# Tuning a minibinder against a Marinomonas LysR protein

The target is a LysR substrate binding domain-containing protein from Marinomonas, possibly just one domain of it. The site spans helices and loops that present lysines and arginines alongside aromatic, polar and acidic side chains.

Target sequence: MNELWLGACVDEANYVFLLPNRPVLPDPVDIGFLKKPDVSILIDLNGNHWRKIFTIMAKLAAPSYDSWKVFRDKELLTKVGIAFSLDQLRDYRGVVFIVGNTFREGLPVVSSAQEIGEVHTSFVYLPYVWCPYLDYRQFPNILIEALREYILEKKC

Starting binder, 93 residues: SGLSLEEKKEYFSRMLEVLRRVVEAMQENPDAIEGLKDYTDEDFQKLLDEISALEKYLAENSDLPKEIMYAILAIGQEVQDSIDEETYRRLAQ

Computed backbone of the complex, before any changes:
Amino acid sequence: MNELWLGACVDEANYVFLLPNRPVLPDPVDIGFLKKPDVSILIDLNGNHWRKIFTIMAKLAAPSYDSWKVFRDKELLTKVGIAFSLDQLRDYRGVVFIVGNTFREGLPVVSSAQEIGEVHTSFVYLPYVWCPYLDYRQFPNILIEALREYILEKKC
Amino acid sequence: SGLSLEEKKEYFSRMLEVLRRVVEAMQENPDAIEGLKDYTDEDFQKLLDEISALEKYLAENSDLPKEIMYAILAIGQEVQDSIDEETYRRLAQ
């Protein structure tokens, strides 16, 4: 079964985000777009909901936090992959963000995971990061920054 | 612990007033502001509708649920991401 995968491939992705919902894609869409999606086109097609998703992804994944805007627009989906099912992660060995509650039955938070945050929380047991859905009501900047710093510390 | 419920509600009501002013300014002249070229008039109107719903909730209800506070703060973070701090201060005046 050919499952949708957006952005950097399994062999190249610095991070993978496992998301519960798919964006609207260009029609027709080709393999070139799928491997190197244009974030601006996706935002045009999907609106503010997906602008916020890509923004949070960029804040988590940018090499420098202060550069997240440029990173989102120019580099995000060349460095990050987006998967939509647990089966797609079979061969991926880097850090994976398990977004929201949808996937937690199939890949539960382990008891040894480090909890990050207070009101809104994430759980880290590398290579797995269980985090909230990518929306500021559930994933505020204070949690994004704390989670980012913890992951960067532990990867080294 | 430092603020009463009434004081917190006033704080968030004032925040909504400022956010409305800023979003209305963004909607009026988006081309003059860096970072807004991907926003449609519908995007701005949806933000204003959400602000209005939150203003109504605060006016009609004595409580302040966490979900209401988080919704207001989320709008603030979205606006902060869309424009820089100097622009925000200018539009908030």
């Amino acid at each position: 079964m050919n499952e949708l995968w957006l952005g950097a491939c399994v062999d190249e992705a610095n991070y993978v985000f496992l998301l519960p919902n798919r964006p609207v894609l260009p029609d027709p869409v080709d393999i070139g777009f799928l491997k190197k999606p244009d974030v601006s086109i996706l935002i045009d097609l999907n609106g503010n909901h997906w602008r916020k998703i890509f923004t949070i992804m960029a804040k988590l994944a940018a090499p420098s936090y202060d550069s997240w805007k440029v990173f989102r627009d120019k580099e995000l989906l060349t460095k990050v992959g987006i998967a939509f099912s647990l089966d797609q992660l079979r061969d991926y060995r880097g850090v994976v963000f398990i977004v929201g509650n949808t996937f937690r039955e199939g890949l539960p938070v382990v008891s040894s995971a480090q909890e990050i945050g207070e009101v809104h929380t994430s759980f880290v047991y590398l290579p797995y990061v269980w985090c909230p859905y990518l929306d500021y009501r559930q994933f505020p900047n204070i949690l994004i920054e704390a989670l980012r710093e913890y992951i960067l510390e532990k990867k080294c | 612990s430092g603020l009463s419920l009434e004081e917190k509600k006033e704080y968030f009501s004032r925040m909504l007033e400022v956010l409305r002013r800023v979003v209305e300014a963004m909607q009026e002249n988006p081309d003059a502001i860096e970072g807004l070229k991907d926003y449609t008039d519908e995007d701005f109107q949806k933000l204003l509708d959400e602000i209005s719903a939150l203003e109504k909730y605060l006016a009609e209800n004595s409580d302040l649920p966490k979900e209401i506070m988080y919704a207001i703060l989320a709008i603030g973070q979205e606006v902060q991401d869309s424009i820089d701090e100097e622009t925000y201060r200018r539009l908030a005046q």

Every structure and outcome here is a prediction, and none rests on a binding measurement. Each variant adds one binder mutation to the working design, the best so far, and is compared with it.

## Helix 3 and the surface it faces

Problem: What does D81M, in binder helix 3, do?

Solution: It ranks far lower and is dropped. The aspartate forms a salt bridge with target K59, hydrogen-bonds to Y136 and rests against W68 and Y136, while its backbone bonds to K69. With methionine, the binder cannot be placed reliably, possibly because this side chain offers neither the charge nor a good hydrogen-bond acceptor.

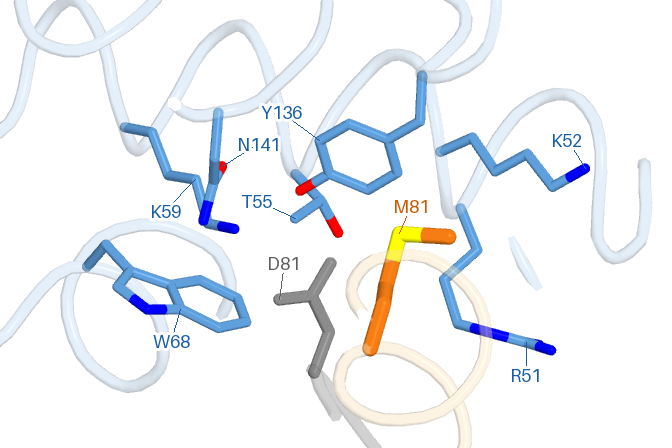
D81M, with the old side chain in gray, the new one in orange and target residues, including K59, W68 and Y136, in blue. Only one of the repeated predictions is pictured each time, with dashes for its possible hydrogen bonds; some don't hold up in repeat predictions, and the text doesn't count them.

Problem: How does Y70E, earlier in the same helix, fare?

Solution: The ranking hardly moves, so tyrosine stays. Its ring lies against target V119 and H120, whereas glutamate hydrogen-bonds to H120, and binder A71 loses contact with target R137. The new bond may offset the lost packing.

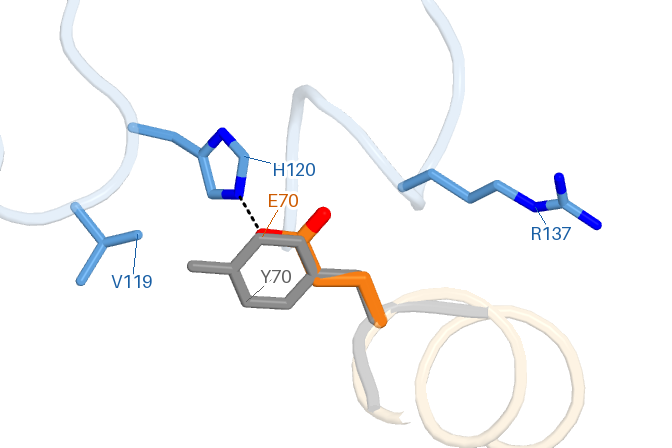
Y70E with target V119, H120 and R137.

Problem: What follows from Q77E, also in helix 3?

Solution: This mutation is expected to enhance affinity greatly, and it enters the working design. Like glutamine, glutamate touches target Y136 and N141 and hydrogen-bonds to the N141 backbone, though contact with P140 goes. Binder K66 gains a salt bridge to target E118, binder D38 and Y39 shift from target R51 to G47 and N48, and binder A71 leaves target R137. Negative charge may suit this largely basic site, but E77 forms no salt bridge, and its own contacts do not explain the gain.

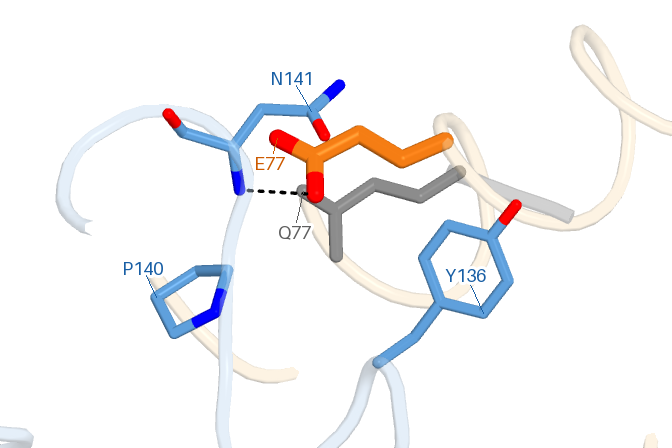
Q77E with target Y136, P140 and N141.

## Helix 2

Problem: How does E50H, in binder helix 2, compare?

Solution: It ranks lower, and glutamate remains. A salt bridge to target R137 gives way to a hydrogen bond and packing, while binder A74 and E78 lose their contacts with that arginine. A mostly neutral histidine is probably a poorer partner for its positive charge.

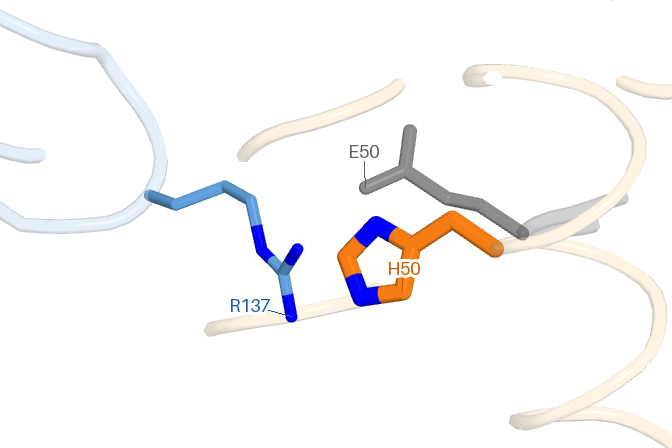
E50H with target R137.

Problem: What about D43H, earlier in helix 2?

Solution: A large reduction in affinity is expected, so it is set aside. The aspartate only grazes target N48, yet the variant has no dependable binding pose. So faint a contact does not account for the loss.

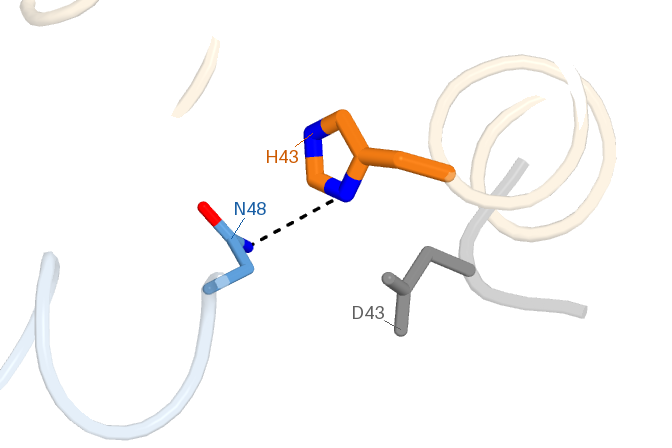
D43H with target N48.

## Helix 3 and the following loop

Problem: What is the effect of D81I in helix 3?

Solution: The variant ranks far lower and is discarded. In the working design, D81 pairs with target K59, hydrogen-bonds to Y136 and touches W68. Isoleucine leaves the binder's placement uncertain, suggesting that hydrophobic bulk cannot replace those polar bonds.

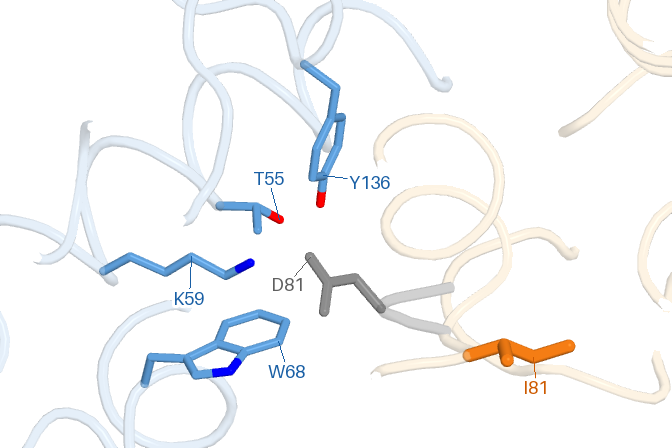
D81I laid onto the earlier design's pose, with target T55, K59, W68 and Y136.

Problem: Where does E78F, a turn away, rank?

Solution: Far lower, so glutamate is retained. Phenylalanine still lies against target K52 and Y136 but gives up salt bridges to K52 and R137 and a hydrogen bond to N48. Binder Y70, A74 and E77 also lose some packing. New hydrogen bonds from binder Y39 and E50 apparently cannot compensate for removing an acid from between two positive groups.

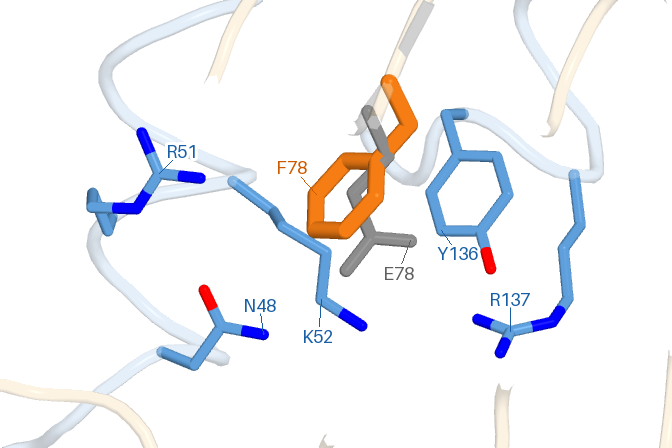
E78F with target N48, R51, K52, Y136 and R137.

Problem: Does Y70H in helix 3 change predicted affinity?

Solution: Not appreciably, and the working design stands. Tyrosine now hydrogen-bonds to target E118 and nestles against E118, V119, H120 and I142. The smaller histidine keeps only V119, and binder E78 loses its bond to target N48. These losses leave the level result unexplained.

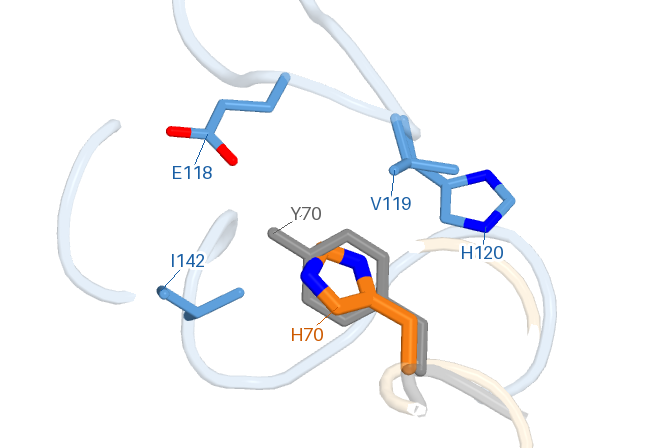
Y70H with target E118, V119, H120 and I142.

Problem: What happens with D81W in helix 3?

Solution: It is expected to reduce affinity sharply and is not kept. No trustworthy pose emerges. Tryptophan might seem a match for target W68 and Y136, but it cannot reproduce aspartate's pairing with target K59. As with methionine and isoleucine, losing the small acid is the likely cause.

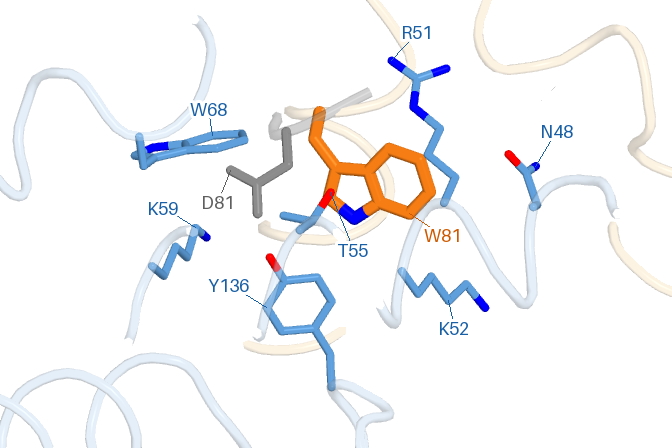
D81W with target residues including K59, W68 and Y136.

Problem: How does D84L, in the loop after helix 3, turn out?

Solution: It ranks far lower, so aspartate stays. D84 has no lasting target contact, and leucine merely brushes target W68. Binder E85 gains salt bridges to target R51 and R72 and touches K69, so the contacts offer no clear cause. The loop's shape may have changed.

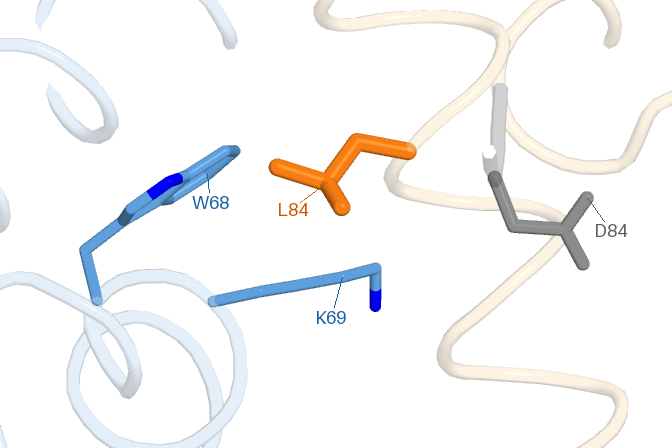
D84L with target W68 and K69.

## Across helices 2 and 3

Problem: What comes of M69Q in helix 3?

Solution: It ranks higher and is carried forward with Q77E. Neither side chain makes a persistent contact with the target, so the interface does not explain this. The more polar glutamine may better suit its surroundings on the binder.

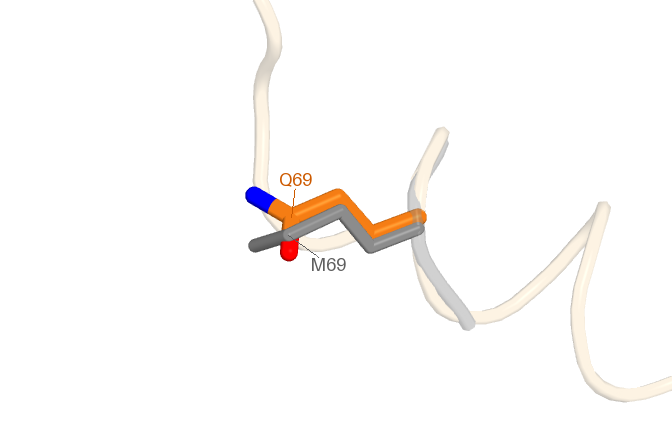
M69Q, with no target residue close enough to draw.

Problem: How does Y70E fare with Q77E and M69Q in place?

Solution: Here it is expected to reduce affinity, and tyrosine is kept. Glutamate touches only target V119, losing the ring's hydrogen bond to E118 and its packing with E118, H120 and I142, although binder K66 gains contact with target V119. Tyrosine has more partners than in the starting design, which may be why this once neutral mutation now carries a cost.

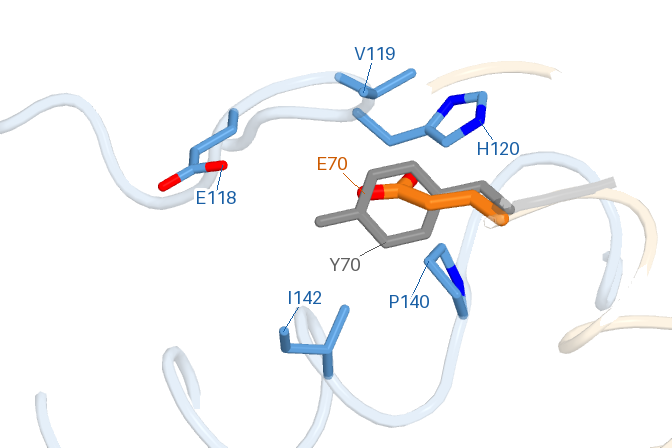
Y70E with target E118, V119, H120, P140 and I142.

Problem: What does the charge reversal D43K do in helix 2?

Solution: The variant ranks far lower and is dropped. Aspartate's light touch on target N48 gives way to a complex that cannot be modelled with confidence. Lysine and histidine both remove a negative charge, which may matter near target K52 or within the binder's own helix.

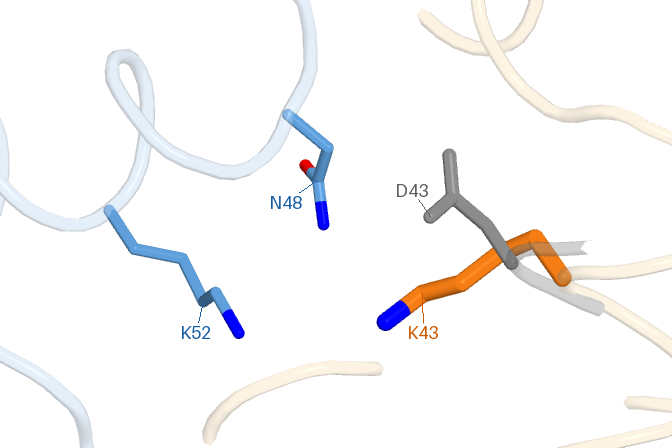
D43K with target N48 and K52.

Problem: How does I75D in helix 3 compare?

Solution: It is expected to enhance affinity and joins the working design. Isoleucine scarcely reaches target R137, whereas aspartate forms a salt bridge with it, the probable source of the gain. Binder A71 regains contact with that arginine, and binder Y39 hydrogen-bonds to target R51, though binder K46 now sits near the like-charged target K52.

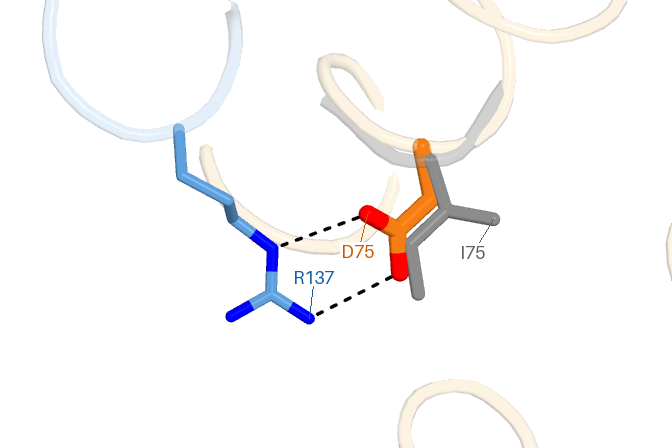
I75D with target R137.

Problem: Where does Q80R, further along helix 3, rank?

Solution: About level with the working design, which keeps glutamine. Neither residue holds a steady contact with the target, consistent with the lack of effect.

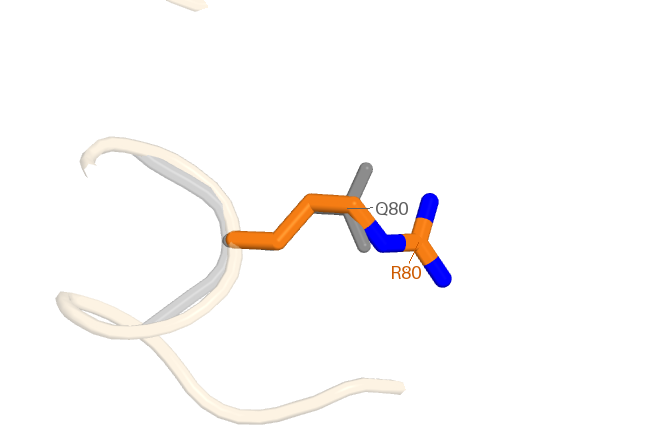
Q80R, with no target residue near enough to show.

## The whole interface

The best design carries Q77E, M69Q and I75D. It ranks far higher than the start, and its interface is predicted with confidence.

Final sequence: SGLSLEEKKEYFSRMLEVLRRVVEAMQENPDAIEGLKDYTDEDFQKLLDEISALEKYLAENSDLPKEIQYAILADGEEVQDSIDEETYRRLAQ

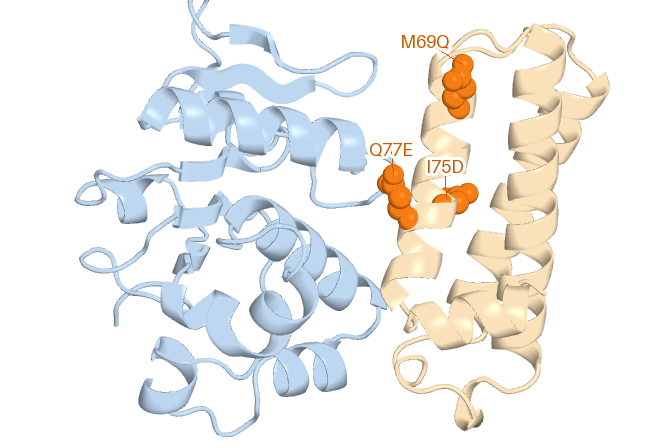
The final complex, with the target in pale blue, the binder in pale orange and side chains that differ from the start as orange spheres.

The predictions favor an acidic helix 3 facing the target's basic residues. Binder D81 pairs with target K59 and bonds to Y136, and binder E78 pairs with target K52. Binder D75, with E50 from helix 2, engages target R137, while binder E77 meets the backbone of target N141.

At binder position 70, the predictions favor a ring against target V119, with tyrosine and histidine ranking alike. They also prefer glutamine to methionine at 69 and keep aspartate at 43 and 84, despite little or no direct contact, while 80 accepts glutamine or arginine. What they advise against is trading the binder's acids for hydrophobic side chains at 78, 81 or 84, for histidine at 43 or 50, or for lysine at 43.